The target is an RNA-binding protein from Eubacteriales, possibly just one domain of it.

Target sequence: MKNHIMTLNNDCFTLIKNGMKTIEMRLYDEKRKTVLKGDYITFINNGNCKNHLKVKVLEIYKYKNFNDLYKKFNKIKLGYSYDDFAAPDDMEQYYSKEDIKRYGVVGIEIKVVNE

Starting nanobody, numbered sequentially along the chain: EVQLLESGGGLVQAGDSLRLSCAASGRTFSIKAMGWFRQAPGKEREFVAAIILRNGRTYYADSVKGRFTISRDNAKNTVYLQMNSLKPEDTAIYYCAASRDIDPLDLDHQVGYDYWGQGTQVTVSS

Predicted complex (target, then binder):
């Protein structure tokens, strides 16, 4: 069981901490390929570096693109509020279309753990 | 196994420019991204800029956008930080860092980086 270090913006950090967001979305790049079911992730809050959050990886879901990923999950689990419009293109603020095509995408299902 | 060597720091006047260099050597094949951080006395180390080595995509802290430019020379395993319109608030030790990660969500914080240089001082007088 490995513990992976990743960072989040404050909004996503809070939603994971509260149990609302249960699917973390990333490119399926070389680092994410090492994240396996049963592993842990320690998230660091970019907005406040002293805030850490440990989660257990429950499942790994791989897709060609975010459009396919968004079709499979309730938008609340992805980090949207009930009155948001959940657009897969929102992920292009982080990832270029070229990199999405090159790597594909991953939904990492997570559960907060207490230490 | 990966060594990072910064150069180009110094003392300059407000409004001046400086160019920092960072040369990577050793087992560099695994490095996917490089970046710059800075630390002023009594403050936390803060993100300045990052570049993805394969495609050249860049990311900047808001405080330096429009004034600083990160660039790369992959043939020399070197990245640069061009710092224009320098302010006294830019005074800090500047650190080069390298990462095996390509995800920008991980690269704006020091924990996303695996290798660090020893730092170069930049002092901007008013």
């Amino acid at each position: 069981m490995k513990n992976h270090i990743m960072t989040l913006n404050n909004d996503c950090f809070t939603l994971i901490k509260n149990g609302m967001k249960t699917i973390e979305m990333r490119l399926y790049d070389e680092k994410r390929k090492t994240v396996l079911k049963g592993d842990y992730i320690t998230f660091i809050n970019n907005g406040n570096c002293k805030n850490h959050l440990k989660v257990k990886v429950l499942e790994i879901y791989k897709y060609k693109n975010f459009n396919d990923l968004y079709k499979k999950f309730n938008k609340i689990k992805l980090g949207y509020s009930y009155d948001d419009f959940a657009a897969p293109d929102d992920m292009e603020q982080y990832y270029s279309k070229e990199d999405i095509k090159r790597y594909g995408v991953v939904g990492i299902e997570i559960k907060v753990v207490n230490e | 196994e990966v060594q990072l060597l910064e150069s180009g720091g110094g003392l300059v006047q407000a409004g001046d420019s400086l160019r920092l260099s960072c040369a990577a050597s050793g087992r560099t094949f695994s490095i996917k991204a490089m970046g710059w951080f800075r630390q002023a006395p009594g403050k936390e180390r803060e993100f300045v800029a990052a570049i993805i080595l394969r495609n050249g995509r860049t990311y900047y802290a808001d405080s330096v956008k429009g004034r600083f430019t990160i660039s790369r020379d992959n043939a020399k395993n070197t990245v640069y930080l061009q710092m224009n319109s320098l302010k006294p608030e830019d005074t800090a030790i500047y650190y080069c860092a390298a990462s095996r990660d390509i995800d920008p969500l991980d690269l704006d914080h020091q924990v996303g980086y695996d290798y660090w240089g020893q730092g170069t001082q930049v002092t901007v007088s008013s």

All structures and binding effects here are computed, and however reasonable they look, none has been measured.

## Mutant 1: L105->E

The binder's L105, in CDR3, lies against target R26 and Y94 and makes a backbone hydrogen bond to T7. With an arginine so close, what does L105->E do?

Prediction: Binding is weaker. Glutamate keeps the T7 bond and still touches R26, but forms no salt bridge and loses Y94. Nonpolar contact probably suits this spot better than charge.

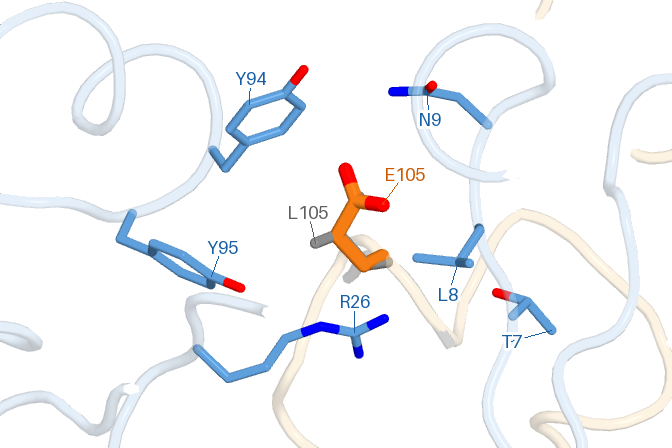
L105->E near target T7, R26, Y94 and Y95, with the old side chain gray, the new one orange and target residues blue. These views use one predicted model apiece and draw its polar contacts as dashes; the text goes by what most predictions agree on, which may be fewer bonds.

## Mutant 2: D108->F

D108, also in CDR3, hydrogen-bonds to target N46. What happens when D108->F trades that bond for an aromatic ring?

Prediction: The swap is beneficial and enters the baseline. F108 rests against target Y94, and pairing the rings likely repays the lost bond. Elsewhere, binder N55 gains a hydrogen bond to target S96, while binder R54 loses its salt bridge to D99.

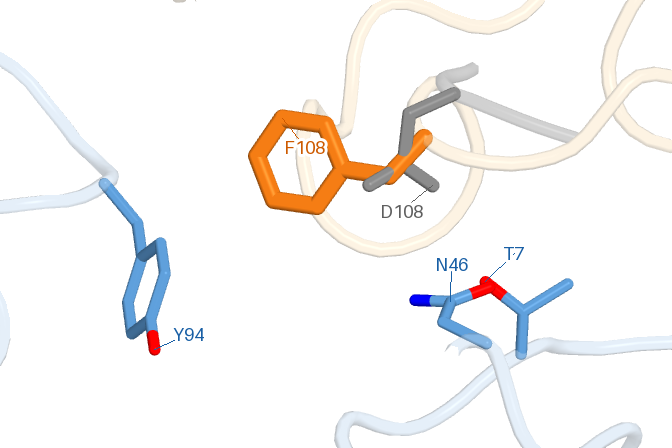
D108->F with target T7, N46 and Y94.

## Mutant 3: D103->F

D103 of CDR3 forms salt bridges with target R26 and R32 and a hydrogen bond with Y95. How does a ring fare here, in D103->F?

Prediction: Affinity is expected to fall sharply. F103 touches R26, Y94 and Y95, but the salt bridges and hydrogen bond vanish, and binder N55 and R57 lose bonds too. The arginines apparently need a negative partner.

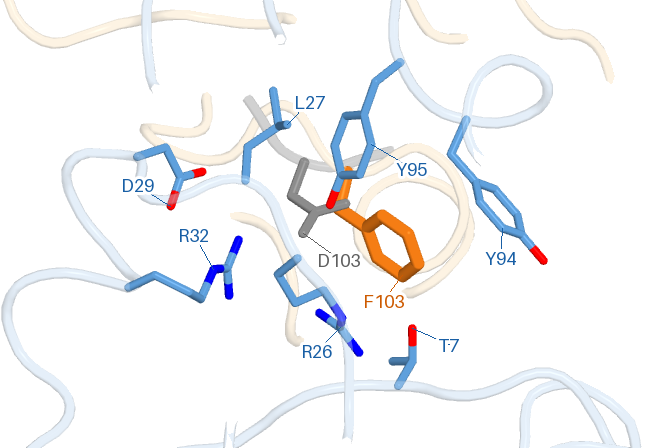
D103->F among target R26, R32, Y94 and Y95.

## Mutant 4: L105->G

Binder L105 holds target T7 through its backbone, and R26 and Y94 through its side chain. Is the backbone enough, as in L105->G?

Prediction: This swap is strongly deleterious. Only the T7 bond survives. Glutamate, which retained R26, cost less, suggesting that the side chain's bulk matters. Glycine may also loosen the loop.

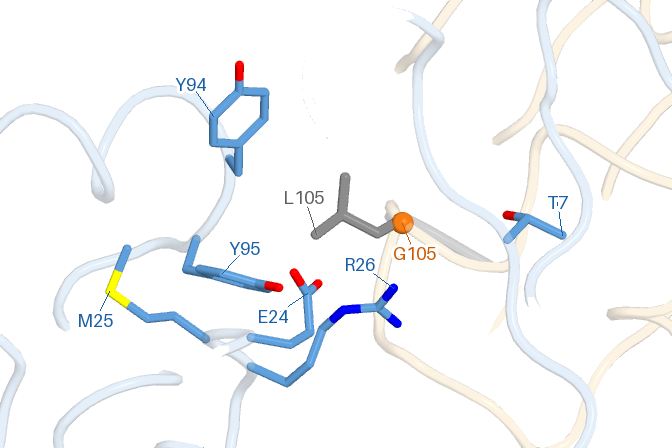
L105->G with target T7, R26, Y94 and Y95.

## Mutant 5: H109->D

H109 in CDR3 touches target T7, I44, N46 and C49. What comes of a smaller, acidic residue, H109->D?

Prediction: Binding is stronger, and the baseline now carries D109 alongside F108. Aspartate gives up I44 and C49, keeps T7 and N46, and hydrogen-bonds to the backbone of G47. That bond to the target's loop plausibly outweighs the losses, which include binder N55's bond to S96.

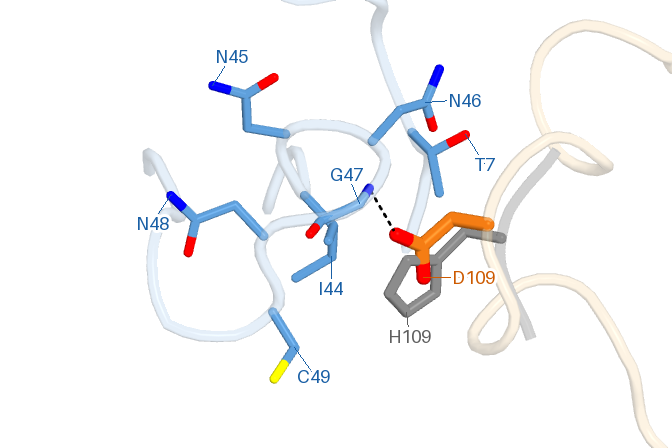
H109->D beside target T7, I44, N46, G47 and C49.

## Mutant 6: P104->E

P104 of CDR3 nestles against target Y94 and Y95. Does P104->E help or hurt?

Prediction: The swap is expected to reduce affinity greatly. The mutant cannot be placed reliably on the target, so its contacts are unknown. Proline may both shape the loop and offer the tyrosines a compact nonpolar surface.

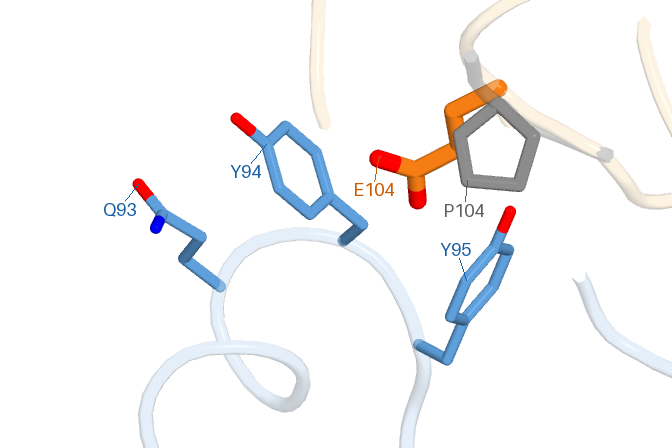
P104->E next to target Q93, Y94 and Y95.

## Mutant 7: Y59->E

In the baseline, Y59 of CDR2 leans on target Y94 and hydrogen-bonds to its backbone. Can glutamate take over, in Y59->E?

Prediction: Binding is much weaker. E59 makes no lasting contact, presumably lacking the ring's reach and surface. Binder R57 shifts onto Y94 but loses its bonds to the E92 and Y95 backbone, and binder N55 lets go of D99.

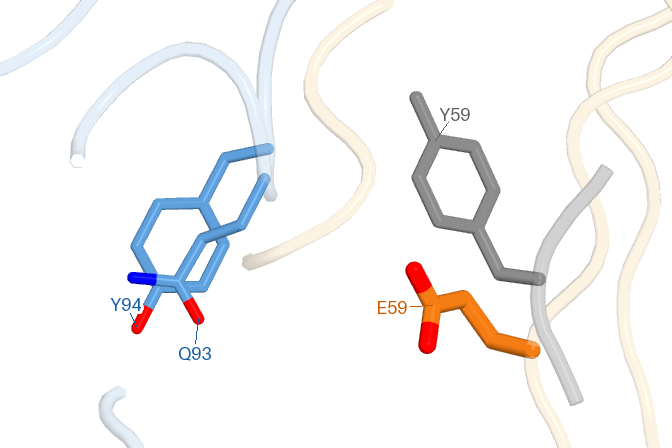
Y59->E with target Q93 and Y94.

## Mutant 8: R54->A

R54 in CDR2 sits against target R102, positive charge beside positive charge. What follows from trimming it with R54->A?

Prediction: The effect is deleterious. Alanine removes the like-charge pairing but has no persistent contact with the target. Arginine's contact was perhaps worth more than its repulsion cost.

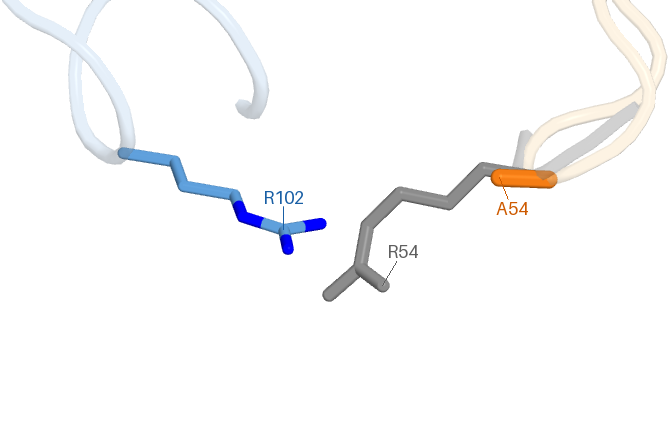
R54->A near target R102.

## Mutant 9: R54->H + D106->N

Binder R54 still adjoins target R102. D106, in CDR3, touches M6, hydrogen-bonds to the T7 backbone and forms salt bridges with R26, K31 and R32. How does R54->H + D106->N compare?

Prediction: Together the swaps are expected to enhance affinity, and both join the baseline. H54 leaves R102 and hydrogen-bonds to target D99. N106 keeps M6 and T7 and replaces its salt bridges with a hydrogen bond to R26, while binder D101's salt bridge to K31 becomes a simple contact. Histidine may relieve repulsion while keeping a grip that alanine lacked, and asparagine may ease the crowding of acids in CDR3. Neither swap appears alone, so the credit cannot be divided.

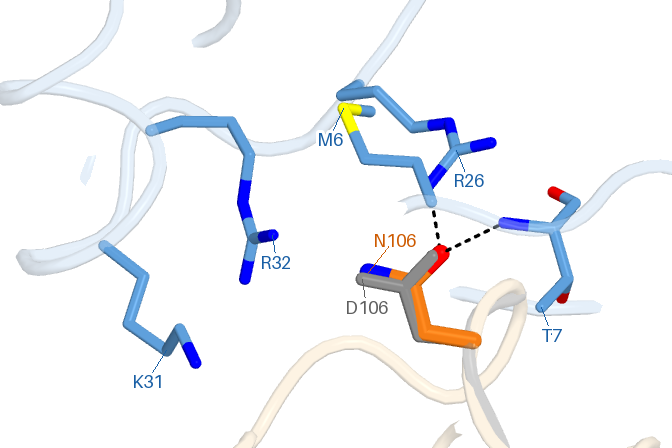
D106->N with target M6, T7, R26, K31 and R32.

## Mutant 10: R57->K + P104->M

R57 of CDR2 hydrogen-bonds to the backbone of target E92, Q93 and Y95, and binder P104 meets Y94 and Y95. What does R57->K + P104->M do, with one position staying positive and the other nonpolar?

Prediction: The pair is highly deleterious, and no dependable binding arrangement emerges. Lysine lacks arginine's broad spread of hydrogen-bond donors, and methionine lacks proline's rigidity. Either or both could be responsible.

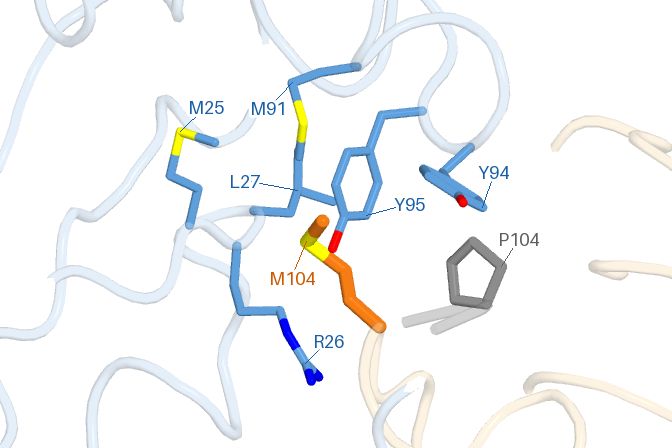
P104->M laid onto the earlier design's pose, with target R26, M91, Y94 and Y95.

## Mutant 11: N55->D + F108->S

N55 in CDR2 hydrogen-bonds to target D99, and binder F108 lies against Y94. Where does N55->D + F108->S leave us?

Prediction: Binding is far weaker. D55 puts a negative charge beside D99, and S108 only grazes N46. Binder Y59, L105 and D109 also lose contact with Y94, Y95 and N46, respectively. Repulsion and the missing ring may both contribute.

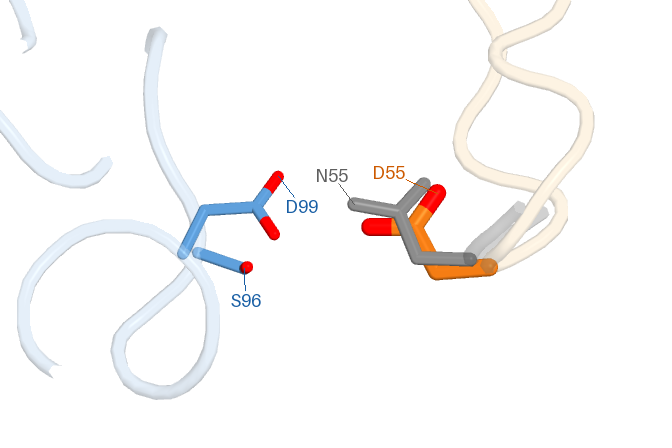
N55->D near target S96 and D99.

## Mutant 12: F108->T

Binder F108 contacts target Y94, whereas the original aspartate bonded to N46. What about the small, polar F108->T on its own?

Prediction: A large drop in affinity is expected. T108 hydrogen-bonds to N46 but leaves Y94, and binder Y59, L105 and D109 lose the same contacts as in the previous mutant. The ring seems to support its neighbors as well as making its own contact.

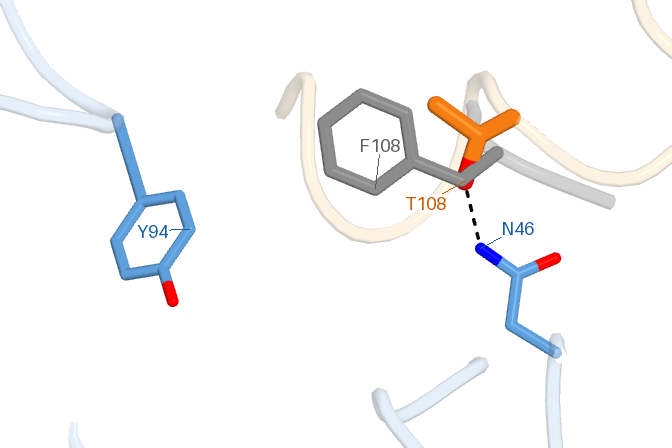
F108->T with target N46 and Y94.

## Mutant 13: D101->E

D101 of CDR3 touches target K31 and forms a salt bridge with R32, close to the like-charged D29. Does the extra methylene of D101->E matter?

Prediction: The swap is very deleterious. E101 pairs with K31 instead of R32. The shorter acid may fit R32 better, though the contacts hardly explain so large an effect.

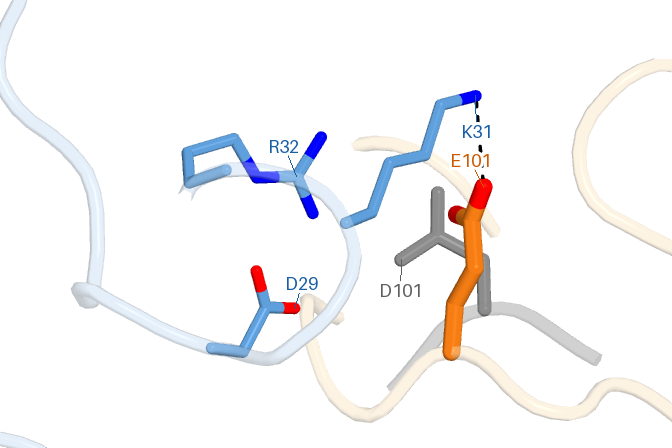
D101->E among target D29, K31 and R32.

## Mutant 14: P104->M + F108->R

Binder P104 and F108 both touch target Y94, and P104 also meets Y95. Can the long side chains of P104->M + F108->R serve these tyrosines?

Prediction: Binding is considerably weaker, with the complex too uncertain to read contacts from. The swaps cannot be separated, but every mutant lacking P104 has lost a well-defined fit, which suggests the proline helps organize CDR3.

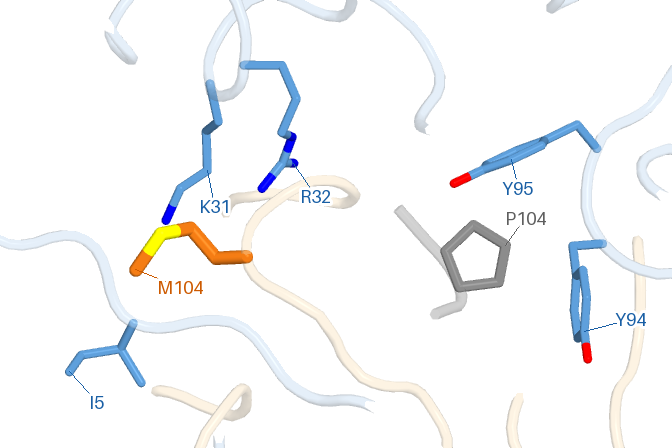
P104->M superimposed on the earlier design's pose, with target K31, R32, Y94 and Y95.

## Mutant 15: Q110->T

Q110 in CDR3 has no regular partner on the target. What changes with Q110->T?

Prediction: The swap is essentially neutral, and the baseline keeps Q110. Threonine finds no partner either, so the position probably contributes little to the interface.

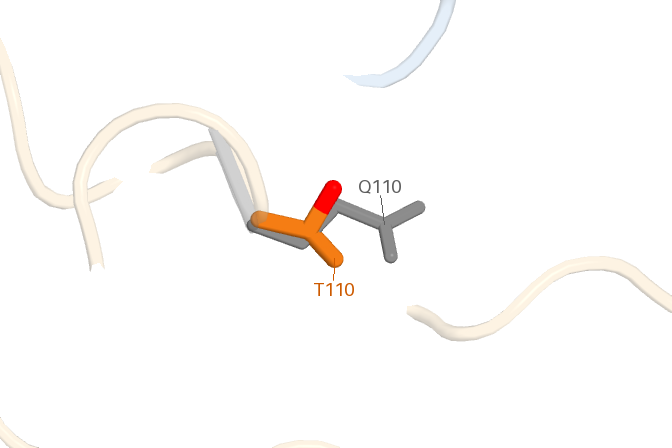
Q110->T, with no target residue near enough to draw.

## The resulting design

The best design is mutant 9, carrying R54->H + D106->N + D108->F + H109->D. Its interface is modelled with confidence, and its predicted binding is much stronger than the starting nanobody's.

Final sequence: EVQLLESGGGLVQAGDSLRLSCAASGRTFSIKAMGWFRQAPGKEREFVAAIILHNGRTYYADSVKGRFTISRDNAKNTVYLQMNSLKPEDTAIYYCAASRDIDPLNLFDQVGYDYWGQGTQVTVSS

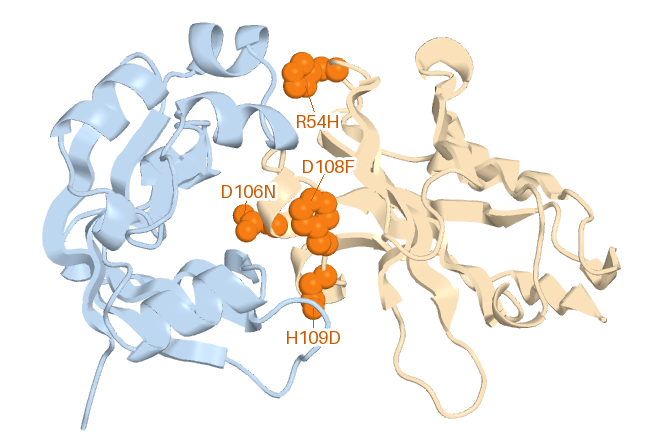
The final complex, with the target pale blue, the binder pale orange and side chains that differ from the start as orange spheres.

## What this target wants

Around target Y94 and Y95, the predictions favor rings and nonpolar side chains: binder Y59, P104, L105 and F108. Beside the target's basic R26, K31 and R32, they favor short acids at binder 101 and 103, while 106 can be a neutral asparagine, at least alongside H54.

Hydrogen bonds complete the modelled interface. Binder H54 and N55 meet target D99, R57 reaches the backbone of E92, Q93 and Y95, L105 and N106 hold T7, and D109 binds the G47 backbone. Binder I102 adds contact with target Y103, and V111 with I5 and I44.

The predictions argue against replacing P104, putting small or charged residues in the group around the tyrosines, removing the charge at 103, lengthening the acid at 101, or cutting 54 back to alanine. An acid at 55 and lysine at 57 also look risky, though each appears only with another swap.